User: The target is a putative transcriptional regulator from Clostridia: MNIKKLKKLRKNNDLTQKDVAELIGISRPMYNMIENGIRNPSLEVMQKIVDLFGEEAKDIFFNNGVA

The starting nanobody, numbered sequentially, is: DVQLQESGGGSVQAGGSLTLSCTASGLIDIIKSMGWYRQAPGKERELIATILSTGKTNYKDSVQGRFIITRDNTGDNTKSTVTLQMNRLKPEDTAVYYCNTRNLEIDLETWGQGTRVTVSS

Model: Every structure and binding outcome here is a computed prediction, and none is measured.

User: The first candidate combines p.Ser33Lys in CDR1 and p.Arg102Glu in CDR3. Both original residues hydrogen-bond to target Asp14, and Arg102 forms a salt bridge with target Asp19. Is the prediction stronger binding, weaker binding or no change?

Model: Far weaker predicted binding, with no reliable pose. Glutamate probably repels the aspartates, and lysine may crowd Asp14, but their effects can't be separated.

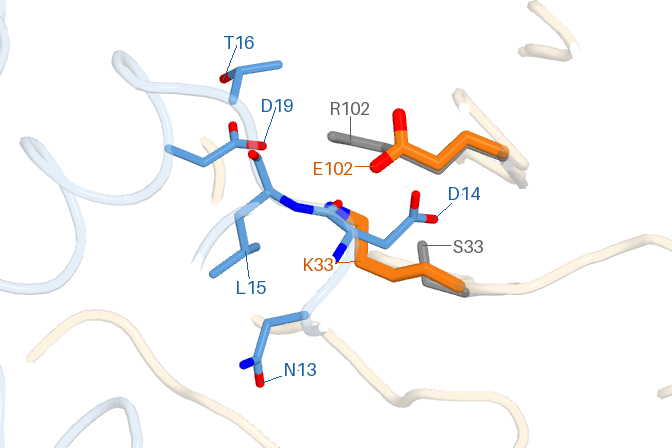
p.Ser33Lys and p.Arg102Glu overlaid on the earlier pose near target Asp14 and Asp19, with old side chains gray, new ones orange and target residues blue. Only one of the repeated predictions is pictured each time, with dashes for its possible hydrogen bonds; the text goes by what most predictions agree on, which may be fewer bonds.

User: Binder Leu52 in CDR2 rests against target Asn13. Would dropping p.Leu52Phe mean missing a better binder?

Model: No, predicted binding declines sharply, and no convincing complex emerges. The ring may be too bulky for this spot.

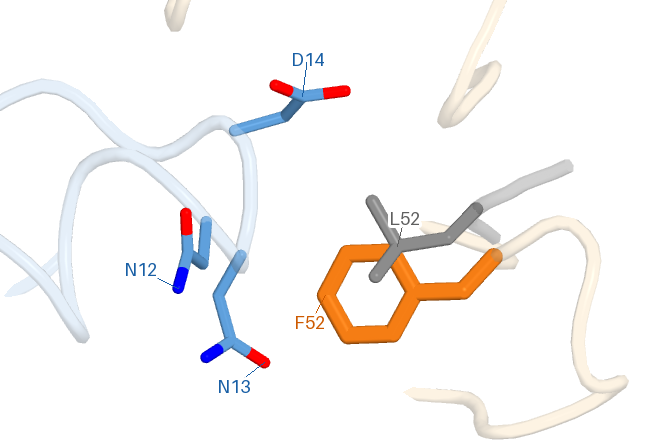
p.Leu52Phe beside target Asn12, Asn13 and Asp14.

User: Binder Asn103 in CDR3 only grazes target Asp14. How does binding shift, if at all, with p.Asn103Asp?

Model: The prediction shifts far downward, leaving the pose uncertain. Size hardly changes, so the likely cause is a new negative charge beside Asp14.

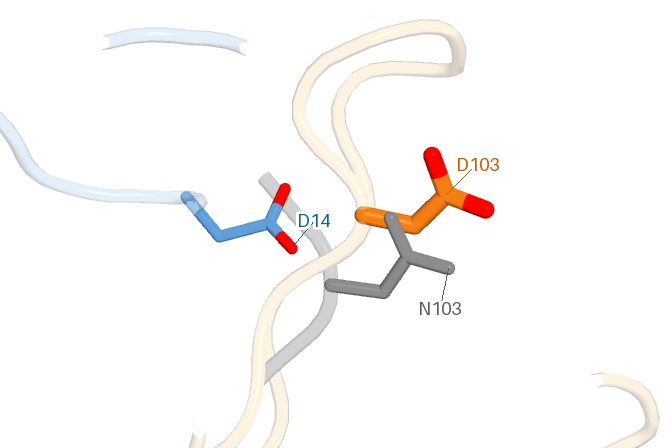
p.Asn103Asp beside target Asp14.

User: Binder Asn58 in CDR2 lies against target Leu23 and Leu52. What's the outcome of p.Asn58Tyr?

Model: No meaningful predicted shift, so the starting sequence remains the working design. Tyrosine keeps both leucines, reaches target Leu15 and hydrogen-bonds to target Asn13. The added contacts bring no clear benefit, perhaps because partly burying the hydroxyl has a cost.

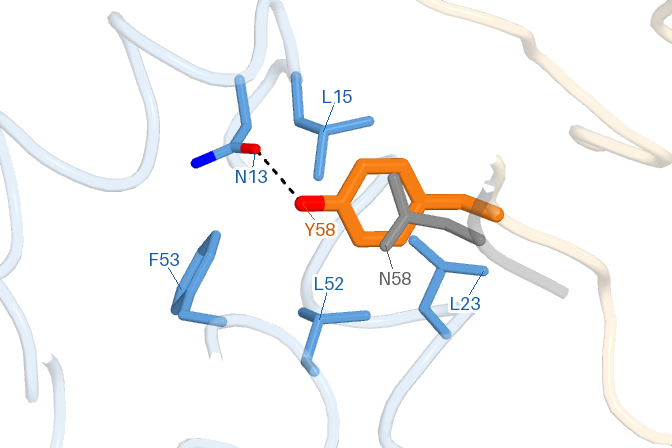
p.Asn58Tyr among target Asn13, Leu15, Leu23 and Leu52.

User: Back at binder Leu52, which touches target Asn13, is p.Leu52Arg better, worse or the same as the working design?

Model: Worse, as modelled. Arginine still meets Asn13, but binder Asn58 loses target Leu52, and binder Lys32 loses its hydrogen bond to the target Lys11 backbone. The long, charged side chain may unsettle the surrounding fit.

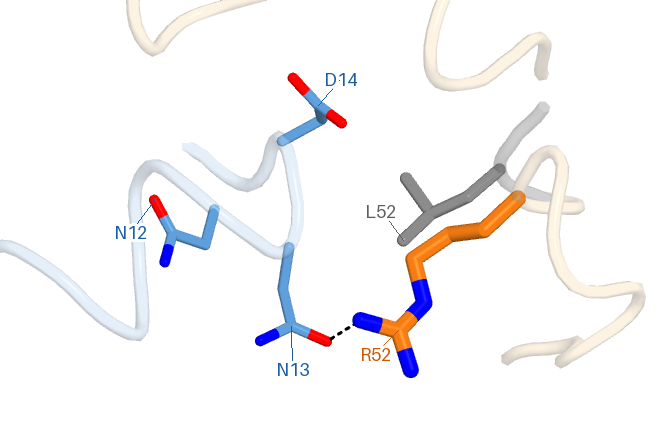
p.Leu52Arg beside target Asn12, Asn13 and Asp14.

User: Next come p.Asp29Phe in CDR1 with p.Asn58Phe and p.Tyr59Ile in CDR2. Asp29 has no steady target contact, Asn58 meets target Leu23 and Leu52, and Tyr59 brushes Leu23. Stronger, weaker or no change?

Model: Stronger in the prediction, and all three enter the working design. Phe58 contacts target Asn13, Leu15, Leu23 and Leu52, while Phe29 has no steady partner and Ile59 only brushes Leu23. Binder Arg102 also gains a salt bridge to target Asp14. A nonpolar ring covering the leucines is a plausible explanation, though this candidate doesn't isolate it.

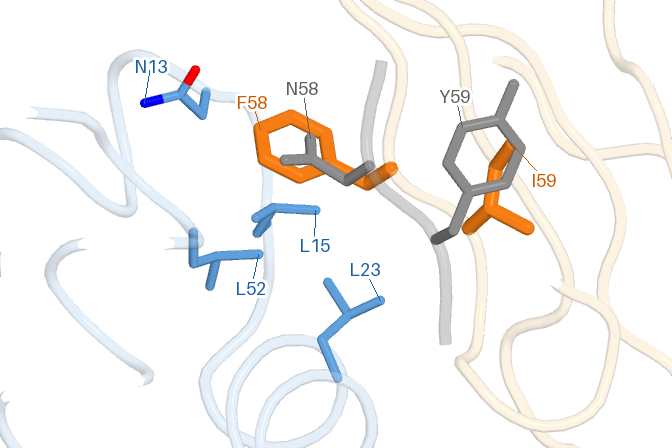
p.Asn58Phe and p.Tyr59Ile with target Asn13, Leu15, Leu23 and Leu52.

User: Binder Lys56 in CDR2 hydrogen-bonds to target Asn13, Phe58 covers the leucine patch, and Leu104 in CDR3 lies along target Asp14, Leu15 and Thr16. Would I miss a better binder by skipping the combination of p.Lys56Leu, p.Phe58Pro and p.Leu104Ile?

Model: No, expected binding falls steeply. Leu56 trades the hydrogen bond for contact with target Phe53, Pro58 loses target Asn13 and Leu15, and Ile104 keeps only Asp14. Binder Ser33 loses Asp14 altogether. These losses probably add up, and no single substitution can be blamed.

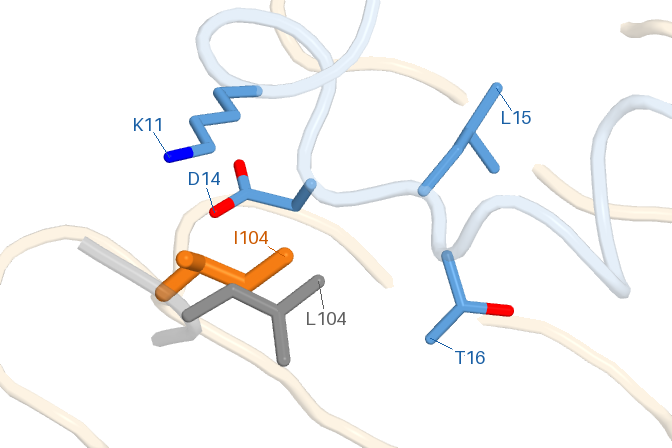
p.Leu104Ile beside target Asp14, Leu15 and Thr16.

User: Binder Leu52 touches target Asn13, and binder Arg102 now pairs with target Asp14 and Asp19. How does binding shift with p.Leu52Ile plus p.Arg102Val?

Model: Far downward in the prediction, with no dependable pose. Valine cannot form arginine's salt bridges, which is a likely cause, although isoleucine may contribute.

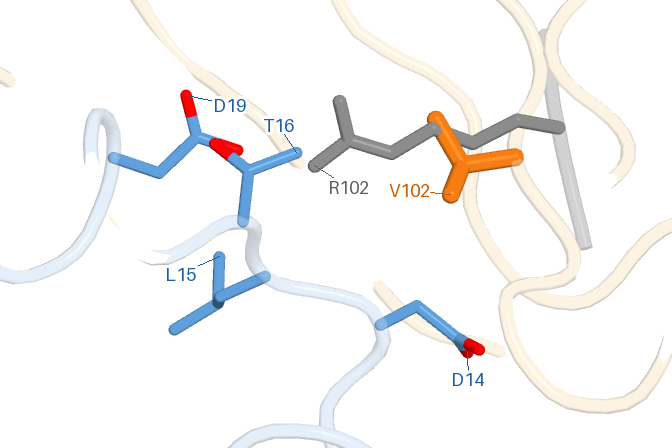
p.Arg102Val near target Asp14 and Asp19.

User: Binder Phe58 spans target Asn13, Leu15, Leu23 and Leu52. What's the outcome of p.Phe58Val?

Model: A reduction in predicted binding. Valine keeps the leucines but no longer reaches Asn13, and binder Arg102 loses its salt bridge to target Asp14. This single substitution suggests that phenylalanine's size matters as well as its nonpolar character.

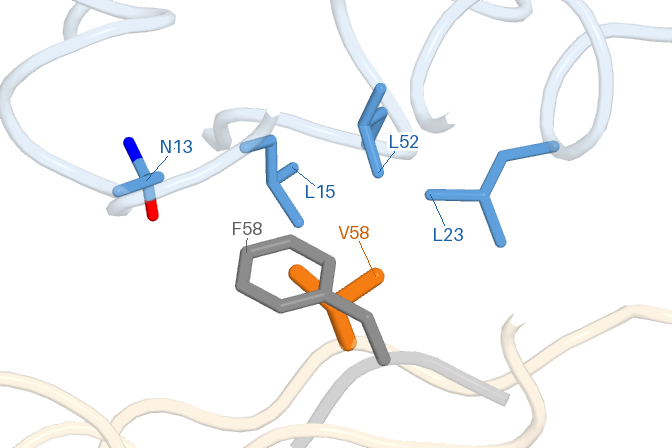
p.Phe58Val among target Asn13, Leu15, Leu23 and Leu52.

User: Binder Ile59 skims target Leu23, and Leu108 in CDR3 has no lasting target contact. Is p.Ile59Met with p.Leu108Phe better, worse or the same?

Model: Better, by prediction, so both join the working design. Met59 still only skims Leu23, and Phe108 makes no lasting contact. The contacts don't explain this gain.

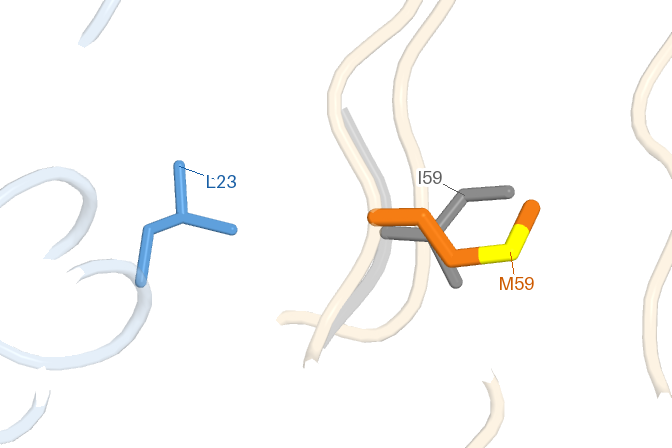
p.Ile59Met beside target Leu23.

User: Sort p.Leu52Tyr, which replaces the binder leucine against target Asn13, into stronger, weaker or no change.

Model: Much weaker predicted binding, without a trustworthy pose. Tyrosine fares like phenylalanine here, supporting the idea that an aromatic ring fits poorly.

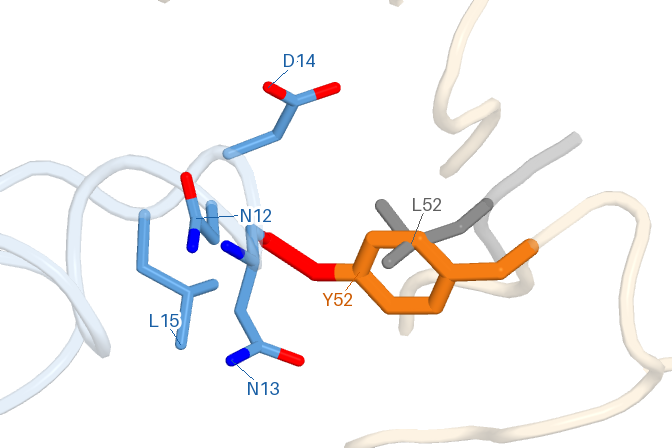
p.Leu52Tyr near target Asn12, Asn13, Asp14 and Leu15.

User: In CDR2, Thr50 grazes target Leu15 and Leu52 meets target Asn13, while Arg102 in CDR3 bridges both target aspartates. If I drop the candidate with p.Thr50Gly, p.Leu52Ile and p.Arg102Lys, do I miss a better binder?

Model: No, computed binding declines greatly. Gly50 has no steady contact, and Ile52 still meets Asn13. Lys102 keeps the Asp19 salt bridge and the hydrogen bond to Asp14's backbone, but lacks the Asp14 salt bridge. Binder Lys56 also exchanges Asn13 for the target Leu52 backbone. Lysine may be a poor stand-in for arginine's broad charged group, or glycine and isoleucine may disturb CDR2.

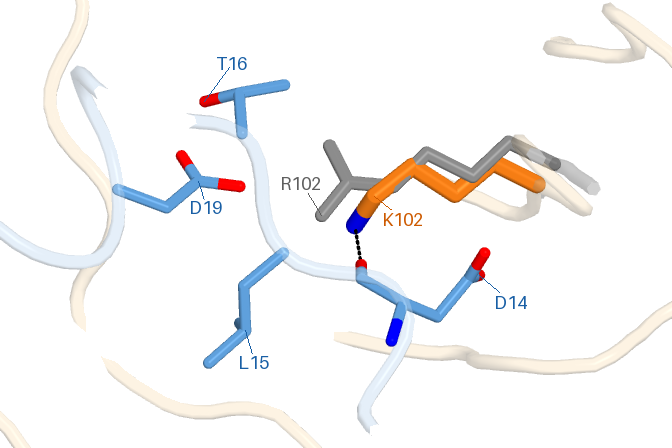
p.Arg102Lys near target Asp14 and Asp19.

User: Binder Ser33 hydrogen-bonds to target Asp14 through both backbone and side chain. Does binding shift with p.Ser33Arg?

Model: It is predicted to shift far downward, and no clear pose emerges. Although its charge complements aspartate, arginine probably cannot fit where serine makes close hydrogen bonds. That could apply to the earlier lysine too.

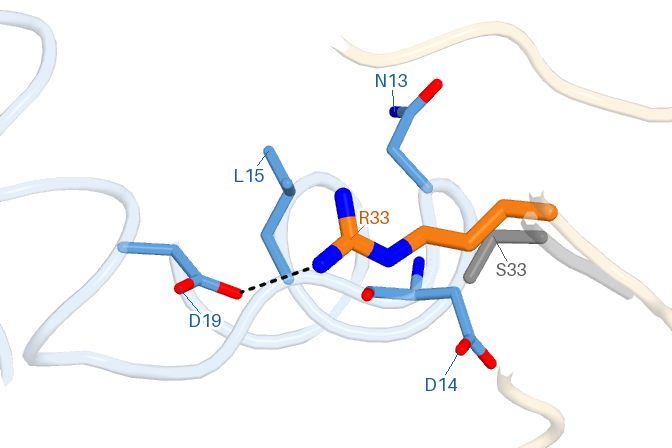
p.Ser33Arg near target Asn13, Asp14 and Asp19.

User: Binder Leu104 lies along target Asp14, Leu15 and Thr16, with its backbone hydrogen-bonded to Asp14. What's the outcome of p.Leu104Phe?

Model: A predicted improvement, carried into the working design. Phenylalanine keeps the same contacts. In the binder framework, Tyr37 now rests against target Asp19 and Glu44 against target Lys18, although binder Lys56 loses its Asn13 hydrogen bond and Arg102 its Asp14 salt bridge. The broader ring may cover this target loop more fully. The result also suggests that the Asp14 salt bridge is dispensable.

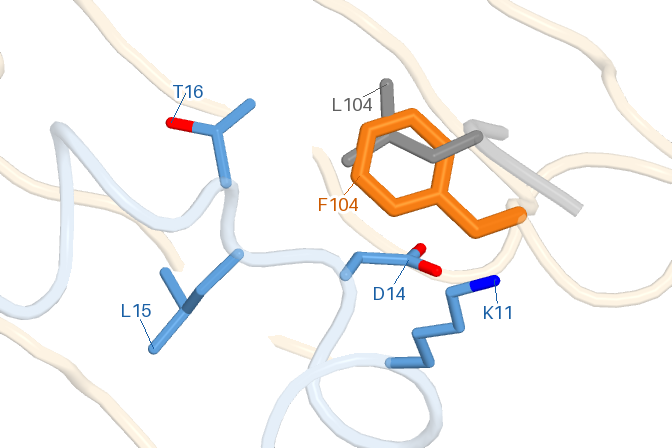
p.Leu104Phe beside target Asp14, Leu15 and Thr16.

User: Binder Arg102 holds the target's Asp14 backbone and Asp19, and Phe104 covers that loop. Is p.Arg102Lys with p.Phe104Arg better, worse or the same?

Model: Far worse, as predicted, with no reliable placement on the target. Arginine at 104 replaces the ring with a positive charge near target Lys11, which may be unfavorable. Lysine at 102 appears in another poor candidate, though, so either substitution could be responsible.

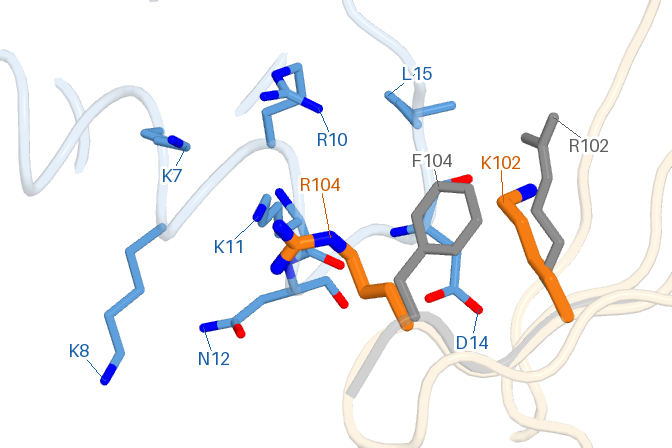
p.Arg102Lys and p.Phe104Arg overlaid on the earlier pose near target Arg10, Lys11, Asp14 and Leu15.

User: Binder Lys32 in CDR1 hydrogen-bonds to the target Asn12 backbone and touches Asp14, while binder Arg102 engages both target aspartates. Is p.Lys32Gly with p.Arg102Trp stronger, weaker or no change?

Model: Far weaker in the prediction, and the pose is unresolved. Glycine removes a side chain beside Asp14, and bulky, neutral tryptophan cannot form the Asp19 salt bridge. Both plausibly hurt.

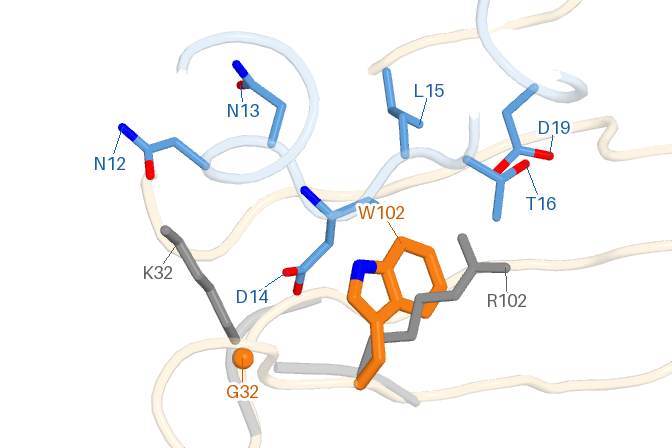
p.Lys32Gly and p.Arg102Trp overlaid on the earlier pose near target Asn12, Asp14 and Asp19.

User: Which design is best overall?

Model: The working design carrying p.Asp29Phe, p.Asn58Phe, p.Tyr59Met, p.Leu104Phe and p.Leu108Phe, which is predicted to bind far better than the start and has a confidently modelled interface. Its sequence is: DVQLQESGGGSVQAGGSLTLSCTASGLIFIIKSMGWYRQAPGKERELIATILSTGKTFMKDSVQGRFIITRDNTGDNTKSTVTLQMNRLKPEDTAVYYCNTRNFEIDFETWGQGTRVTVSS

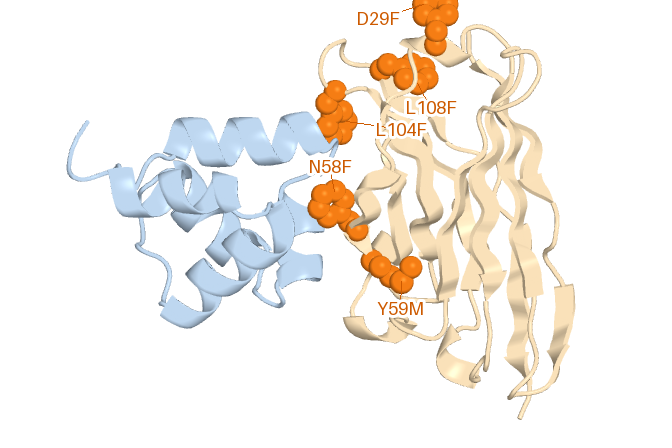
The final complex, with the target pale blue, the binder pale orange and side chains that differ from the start as orange spheres.

User: What does this target want from a binder?

Model: The predictions favor closely fitted polar partners for target Asp14 and Asp19. On the binder, small Ser33 hydrogen-bonds to Asp14, Lys32 sits alongside, and Arg102 links the Asp14 backbone to Asp19. Every candidate replacing Arg102 fares far worse, though each carries other substitutions too.

They also favor phenylalanine at binder position 58, over the target's leucine patch, and at 104, along its Asp14 to Thr16 loop. Binder position 52 does best with leucine against target Asn13. Framework residues Tyr37, Glu44, Arg45 and Leu47 contact the target helix from Lys18 to Leu23, but alternatives there are untested.

The predictions argue against negative charge near target Asp14, long side chains at binder position 33, aromatic rings or arginine at 52, and shrinking Phe58 to a small side chain such as valine.